# Binder replacements against a Serratia DUF3223 domain-containing protein

The target was a DUF3223 domain-containing protein from Serratia, possibly just one domain of it: MPYVINGTTYRTKADVTKQCQHILYSTAIGNPVMDDDYDFLISVFKNHDGWDDKIANGLNGITTGVAPEGTICFYLKTDAGLMDISFPHSIRCMKK

The starting minibinder was: QLPLNLFYDDDNPELTAATGMSPKERRKARRKSIRASKAYLKGKISKEELKAIMRSLRPPGAGGAPSYDADDYVEEVNTPLFKAYLAQVD

Folding the sequences together gives this model.
């Protein structure tokens, strides 16, 4: 069953994952995610079961950065600072 | 044909606050994660060994919950995009 994100249809969760990875590795570390990529990621991250908690202090953008584990991940920019957010977890929370 | 992010802001105070890790600690963690990923892809360590290493890289007292599951990282390492990234961060 397809997933519709920001008006685009994705056949599988793997297709959504590939798009998240493309954004992650094409956004310079520490740079803001821009334009359609931002809107796409917001649509994915809203499915995260902790979304309300992650944005409790407002949402001002999405950046990339190095996680404590040494990987590259997305960060939500909030008034309380950067909040990490997992796209694999967010995708697992997606409903048909 | 992905542009590699060659600029790394080691001194970002927001990232220091978010992770509880100094820039030096973050550089060390990134170096270790890249080395472990390369070793796994070369067959030097198993998938289970890679997962154990990734779980151990987060220092005690680092801020926040882990941003990923170790299984998610193994899946990511096996993708063409991640392999292209590794080829460019030598």
């Amino acid at each position: 069953m397809p997933y519709v994100i920001n008006g685009t249809t994705y056949r599988t969760k793997a297709d959504v994952t590939k798009q998240c990875q493309h954004i992650l590795y094409s956004t310079a570390i520490g740079n803001p995610v821009m334009d359609d990529d931002y809107d796409f990621l917001i649509s994915v991250f809203k499915n995260h079961d902790g979304w309300d908690d992650k944005i409790a202090n407002g949402l001002n953008g999405i950046t990339t950065g190095v996680a404590p584990e040494g990987t590259i991940c997305f960060y939500l920019k909030t008034d309380a600072g950067l909040m990490d957010i997992s796209f694999p977890h967010s995708i697992r929370c997606m409903k048909k | 044909q992905l542009p590699l992010n060659l600029f790394y802001d080691d001194d970002n105070p927001e990232l220091t606050a978010a992770t509880g890790m100094s820039p030096k600690e973050r550089r060390k963690a990134r170096r270790k994660s890249i080395r472990a990923s390369k070793a796994y892809l070369k067959g030097k360590i198993s998938k289970e060994e890679l997962k154990a290493i990734m779980r151990s890289l987060r220092p005690p007292g680092a801020g926040g919950a882990p941003s990923y599951d170790a299984d998610d990282y193994v899946e990511e390492v096996n993708t063409p995009l991640f392999k292209a990234y590794l080829a460019q961060v030598d």

All structures here are predictions, and the binding outcomes were computed from them, not measured.

## Around target Val66 and Tyr25

The first variant changed binder Arg30 to Leu and Glu76 to Pro, and computed binding went down sharply. Arg30, in helix 2, had rested against target Val66, while Glu76, in helix 4, had hydrogen-bonded to target Tyr25. The variant could not be placed reliably. Proline cannot make that bond and tends to disrupt helices, so it is a plausible cause, though leucine may have contributed.

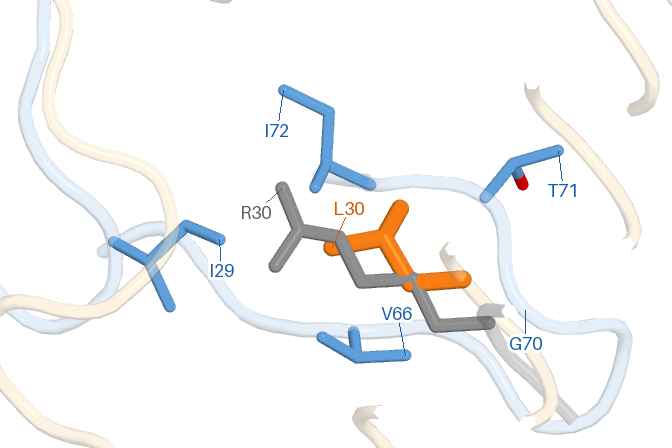
Binder Arg30 to Leu, with the old side chain gray, the new one orange, and target Ile29, Val66, Gly70, Thr71 and Ile72 blue. In every panel, a dashed line is a polar contact in that particular model; only those that persist from model to model count as bonds in the text.

Changing Met21 to Phe and Glu76 to Trp in the starting binder was predicted to weaken binding greatly. Loop residue Met21 had touched target Pro68, and again no trustworthy complex emerged. Both variants removed the glutamate facing target Tyr25, which suggests that it mattered, although the added bulk could also have interfered.

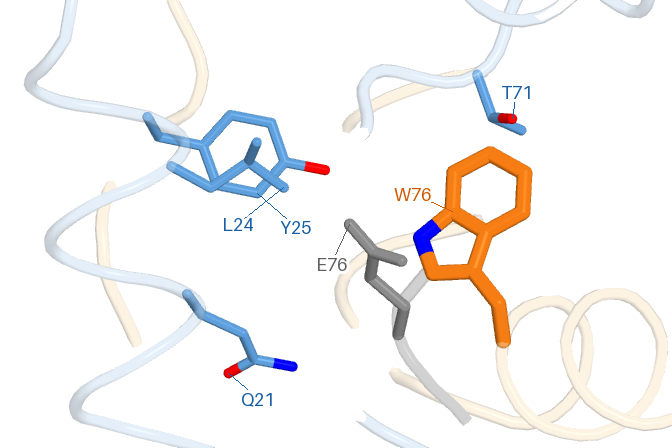
Binder Glu76 to Trp beside target Gln21, Leu24, Tyr25 and Thr71.

## The binder's loops and neighboring helices

With binder Tyr8 to His and Tyr68 to Phe, computed binding went up, and this variant became the incumbent, the best design so far. Tyr8 had lain against target Ile29 and Val66, whereas histidine only grazed Ile29. Phe68 kept the contact with target Thr71 and added Glu69. Binder Arg26 also reached target Val66, while binder Ser67 lost a backbone hydrogen bond to target Ser86. The ring at 68 may have settled better without its hydroxyl, but neither replacement was tested alone.

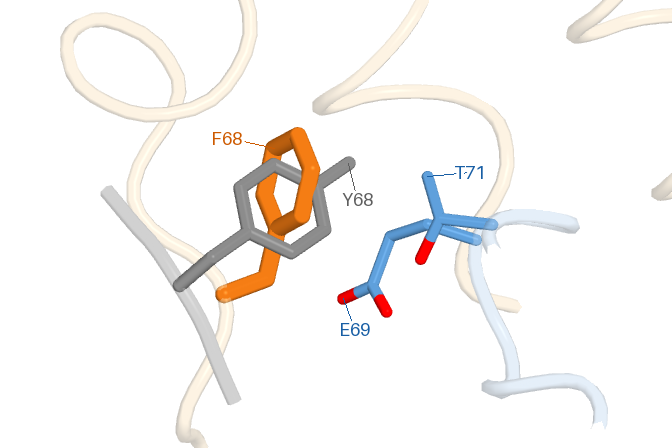
Binder Tyr68 to Phe with target Glu69 and Thr71.

Next came binder Leu6 to Val and Asp72 to Gln, which lowered computed binding. The binder adopted a different pose. Leu6 had contacted target Tyr25, but valine only brushed target Thr71. Asp72, in helix 4, had sat against target Pro88 and formed a salt bridge with target Arg92, whereas glutamine ended up skimming target Ile29. Losing the charge may have released an anchor.

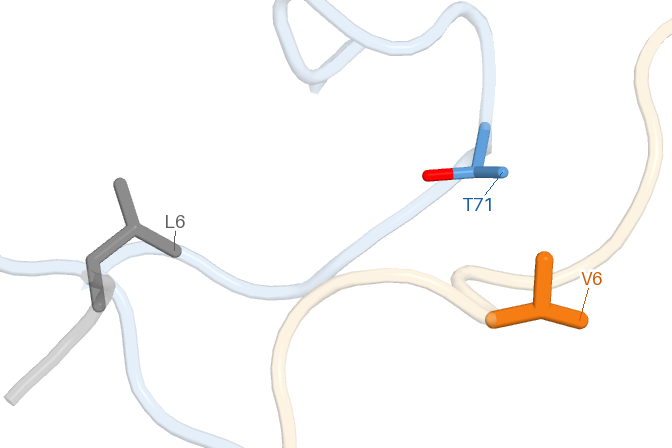
Binder Leu6 to Val near target Thr71, with the old binder overlaid on the new pose.

Four binder replacements, Asp9 to Pro, Met21 to Ile, Leu57 to Met and Ser67 to Arg, left computed binding about level and were not kept. Ile21 still met target Pro68 and Met57 still met target Glu69, suggesting that these sites accept other nonpolar side chains. Position 9 had no lasting contact either way. Arg67 gave up serine's hydrogen bond to target Asp84, while contacts elsewhere were both gained and lost.

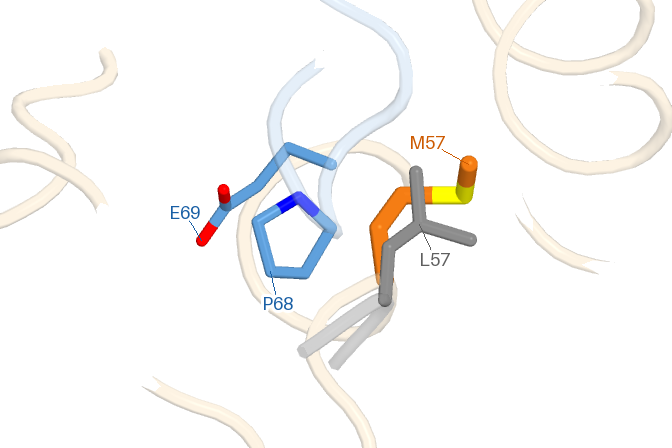
Binder Leu57 to Met beside target Pro68 and Glu69.

Binder Arg30 to Met together with Ser67 to Glu was predicted to strengthen binding, and both entered the incumbent. Met30 retained arginine's contacts with target Val66, Gly70 and Ile72 and added Ile29, a largely nonpolar patch that should suit a flexible, uncharged chain.

Glu67 exchanged serine's hydrogen bond for a broader network on the target: a salt bridge with Lys54, hydrogen bonds to His48 and the Ser86 backbone, and packing that included Asp84 and Ile85. Its reach and negative charge seem to fit a site where arginine had found no partner. Binder Thr79 also gained a hydrogen bond to target Gln21. Either replacement could have driven the improvement.

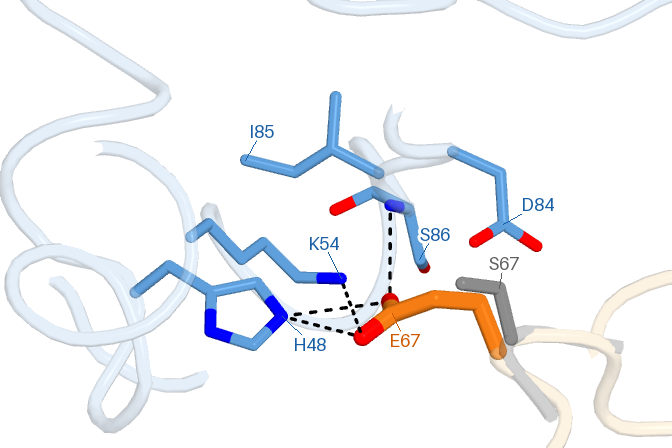
Binder Ser67 to Glu among target His48, Lys54, Asp84, Ile85 and Ser86.

## Facing the target's helices

Computed binding hardly moved after binder Asp9 to Lys and Phe82 to Ile, so the incumbent stayed. Lys9 lost aspartate's contact with target Ile29. In helix 5, Ile82 settled against target Gln21 and Tyr25, where phenylalanine had only grazed Tyr25, but binder Thr79 lost its hydrogen bond. The gains and losses may have cancelled.

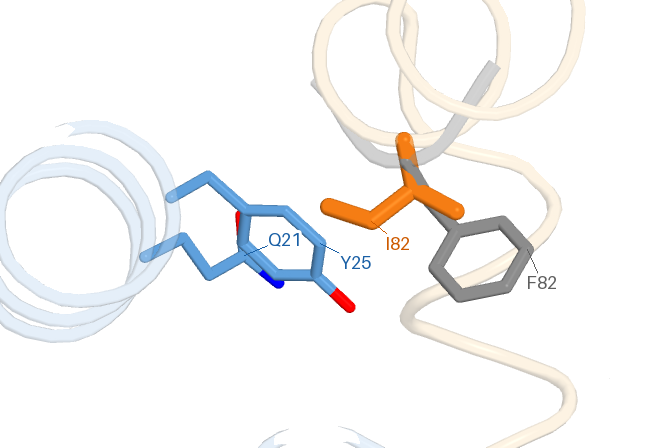
Binder Phe82 to Ile with target Gln21 and Tyr25.

Pairing binder Ala18 to Ser with Glu76 to Asn sent computed binding far down. The pose shifted: Ser18 no longer touched target Leu82, and Asn76 lay against target Ile29 and Val66 instead of bonding to Tyr25. Binder Met30 and Glu67 lost some packing too. The shorter, neutral amide may have failed to hold helix 4 in place, or serine may have been too polar for a leucine neighbor.

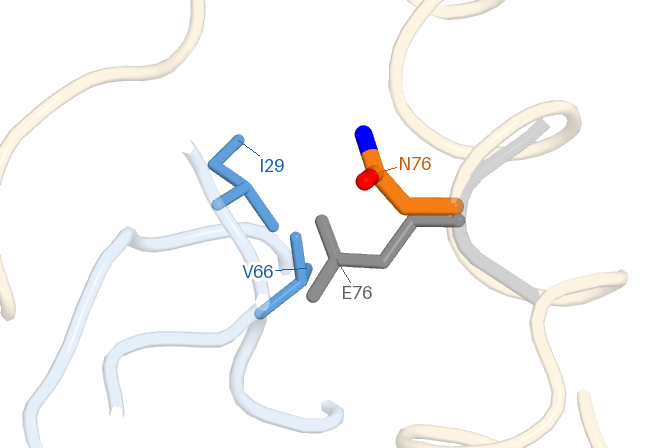
Binder Glu76 to Asn near target Ile29 and Val66, with the old binder superimposed on the new pose.

A variant combining binder Met54 to Tyr, Asp72 to Ile, Thr79 to Ile and Tyr85 to Met was predicted to bind much more weakly. The isoleucines could not maintain the salt bridge to target Arg92 or the hydrogen bond to target Gln21. Met85 kept target Tyr25 but lost target Ile72, Tyr54 leaned on target Thr71, and binder Glu67 shed packing. Trading matched polar groups for hydrocarbon probably contributed.

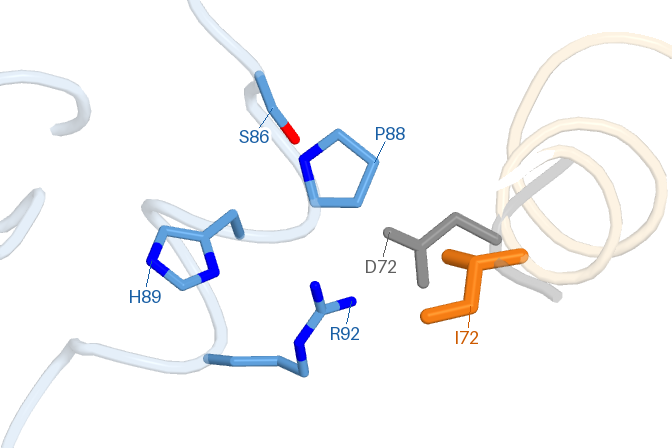
Binder Asp72 to Ile beside target Ser86, Pro88, His89 and Arg92.

## Target Ile29, Val66 and Leu82

Binder Asp9 to Glu, Met30 to Arg, Ala62 to Ser and Phe68 to Tyr together brought computed binding down. Arg30 touched only Val66 of the target patch that methionine had covered. Ser62 lost target Pro68, Tyr68 moved from target Glu69 to Ser86, and Glu9 added target Val66. Two of these replacements undid earlier changes, which supports keeping Met30 and Phe68 without separating their effects.

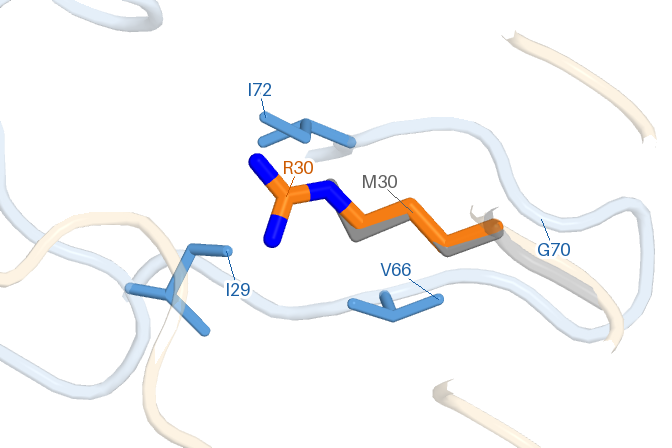
Binder Met30 to Arg with target Ile29, Val66, Gly70 and Ile72.

The next variant carried binder Ala18 to Asp, Arg58 to Ala, Leu81 to Phe and Phe82 to Trp, and computed binding fell steeply. With no dependable pose, only the old contacts offer clues. Ala18 had faced target Leu82, a poor neighbor for a charge, and Arg58 had formed a salt bridge with target Glu69. The larger rings at 81 and 82 might also have crowded target Gln21, His22 and Tyr25.

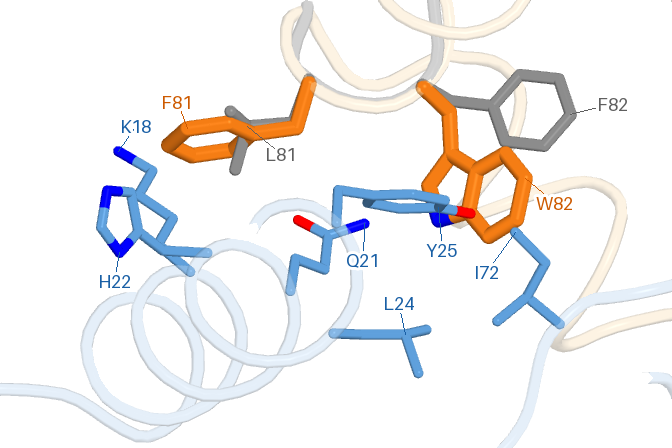
Binder Leu81 to Phe and Phe82 to Trp, laid onto the earlier design's pose, near target Lys18, Gln21, His22 and Tyr25.

Changing binder Leu15 to Ala and Met30 to Gln was predicted to weaken binding. Leu15, in helix 1, had covered target Gly65, Tyr75 and Leu82, while alanine scarcely reached Leu82. Gln30 kept only target Val66, just as arginine had. Glutamine is close to methionine in size, so polarity may explain its poorer coverage, though trimming the leucine could equally explain the outcome.

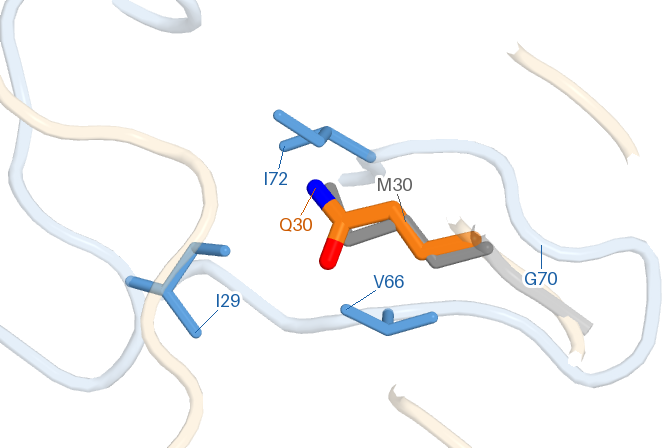
Binder Met30 to Gln beside target Ile29, Val66, Gly70 and Ile72.

After binder Asp9 to Met and Thr79 to Asn, computed binding went down. Met9 touched target Val66 as well as Ile29, and Asn79 preserved the hydrogen bond and packing with target Gln21. These contacts do not explain the decline.

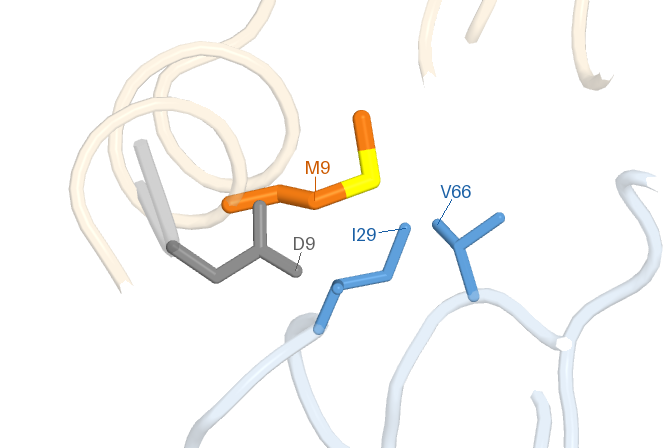
Binder Asp9 to Met with target Ile29 and Val66.

## The target loops around Glu69 and Ser86

Binder Phe68 to Lys with Phe82 to Met caused a large drop in computed binding. Phe68 had rested on target Glu69, but lysine, despite its complementary charge, only brushed target Glu69, Thr71 and Ile72. Met82 made fuller contact with target Tyr25, yet binder Met30, Glu67 and Thr79 each lost an interaction. The ring at 68 may have helped seat the surrounding loop.

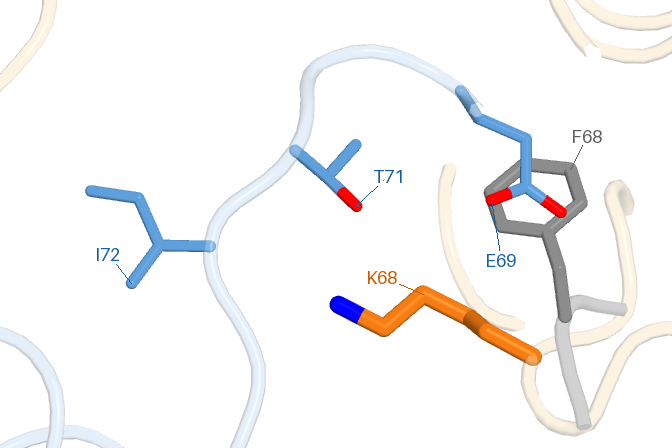
Binder Phe68 to Lys near target Glu69, Thr71 and Ile72.

Combining binder Asp9 to Tyr, Arg26 to Phe, Arg58 to Met and Asp72 to Ala was predicted to weaken binding severely. Both new rings gained packing around target Val66. Met58 and Ala72 stayed in contact but forfeited their salt bridges to target Glu69 and Arg92, respectively. Binder Asp69 paired with that arginine instead, while binder Met30 and Glu67 lost packing. The new contacts apparently could not substitute for the original ones.

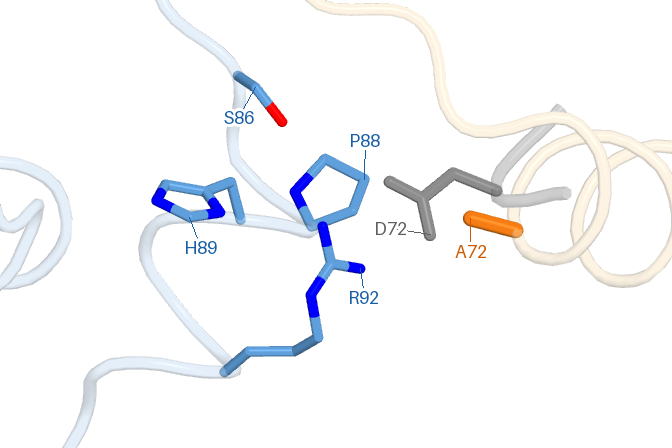
Binder Asp72 to Ala with target Ser86, Pro88, His89 and Arg92.

With binder Phe68 to Ile and Glu76 to Asp, computed binding went down a long way. Ile68 left target Glu69 for Cys73 and Ser86, and neighboring binder Glu67 lost its packing against target Lys54. Asp76 still hydrogen-bonded to target Tyr25 and added a bond to target Gln21, so those bonds were not sufficient. The shorter acid, the altered loop or both may have been responsible.

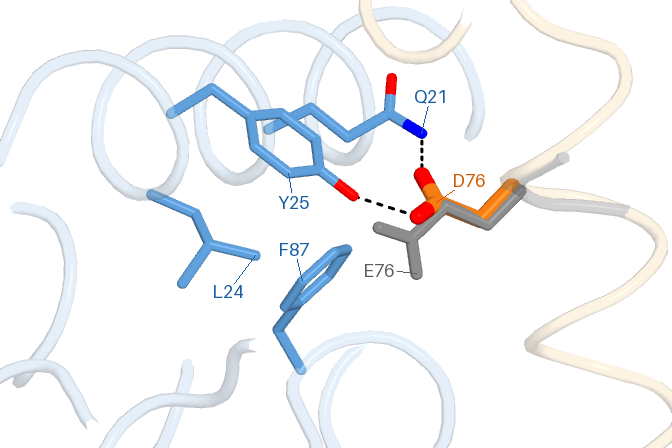
Binder Glu76 to Asp beside target Gln21, Leu24, Tyr25 and Phe87.

Binder Gly63 to Ala, Ala65 to Leu, Pro66 to Ala and Tyr85 to Glu raised computed binding, and all four joined the incumbent. Ala65 had lacked a stable partner, whereas leucine reached target Pro68, Tyr75 and Asp84, plausibly covering exposed ring surfaces. Ala63 made no lasting contact, and Ala66 grazed target Asp84 instead of Glu69.

Binder Glu67 gained packing against target His48 and a backbone hydrogen bond to target Asp84, perhaps because removing the proline let the loop adjust. Glu85 kept target Tyr25 but lost Ile72, and binder Ala18 and Thr19 lost contacts. Leu65 is an attractive explanation for the gain, but its effect was not isolated.

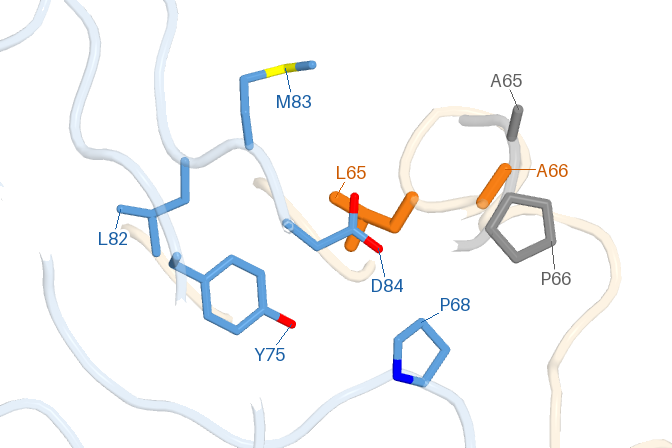
Binder Ala65 to Leu and Pro66 to Ala near target Pro68, Tyr75, Leu82, Met83 and Asp84, with the old binder overlaid on the new pose.

## The whole interface

That variant was the best overall, with computed binding far above the start. It carried His8, Met30, Ala63, Leu65, Ala66, Glu67, Phe68 and Glu85: QLPLNLFHDDDNPELTAATGMSPKERRKAMRKSIRASKAYLKGKISKEELKAIMRSLRPPGAAGLAEFDADDYVEEVNTPLFKAELAQVD

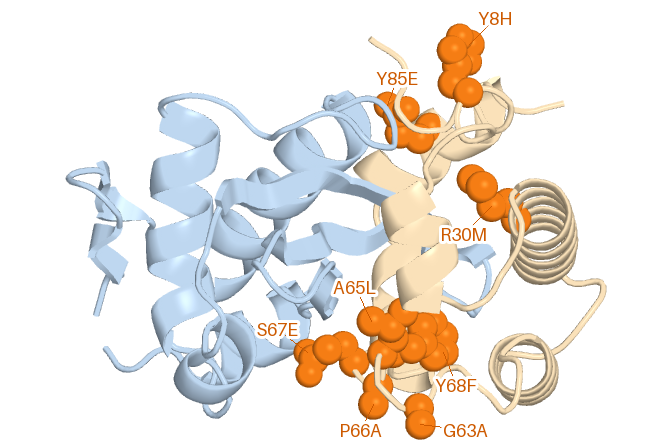
The final complex, with the target pale blue, the binder pale orange and side chains that differ from the start as orange spheres.

Because replacements always came in groups, the preferences at individual positions remain inferences. The predictions favor nonpolar binder side chains on the target's nonpolar patches: Met30 on Ile29, Val66 and Ile72, Leu15 on Tyr75 and Leu82, and Leu65 on Pro68 and Tyr75. They also favor phenylalanine at binder position 68.

Around those patches, they favor matched polar partners: binder Glu67 with target His48, Lys54 and the Ser86 backbone, binder Asp72 with target Arg92, binder Arg58 with target Glu69, and binder Glu76 with target Tyr25. Binder positions 21 and 57 appeared to tolerate modest nonpolar swaps.

The predictions disfavor removing those charges, shortening Glu76 or Leu15, and placing polar side chains at binder positions 18 or 30. Extra packing at binder position 9 never accompanied a gain, while several of the largest drops in computed binding came with looser packing around binder Glu67, even though that residue itself was unchanged.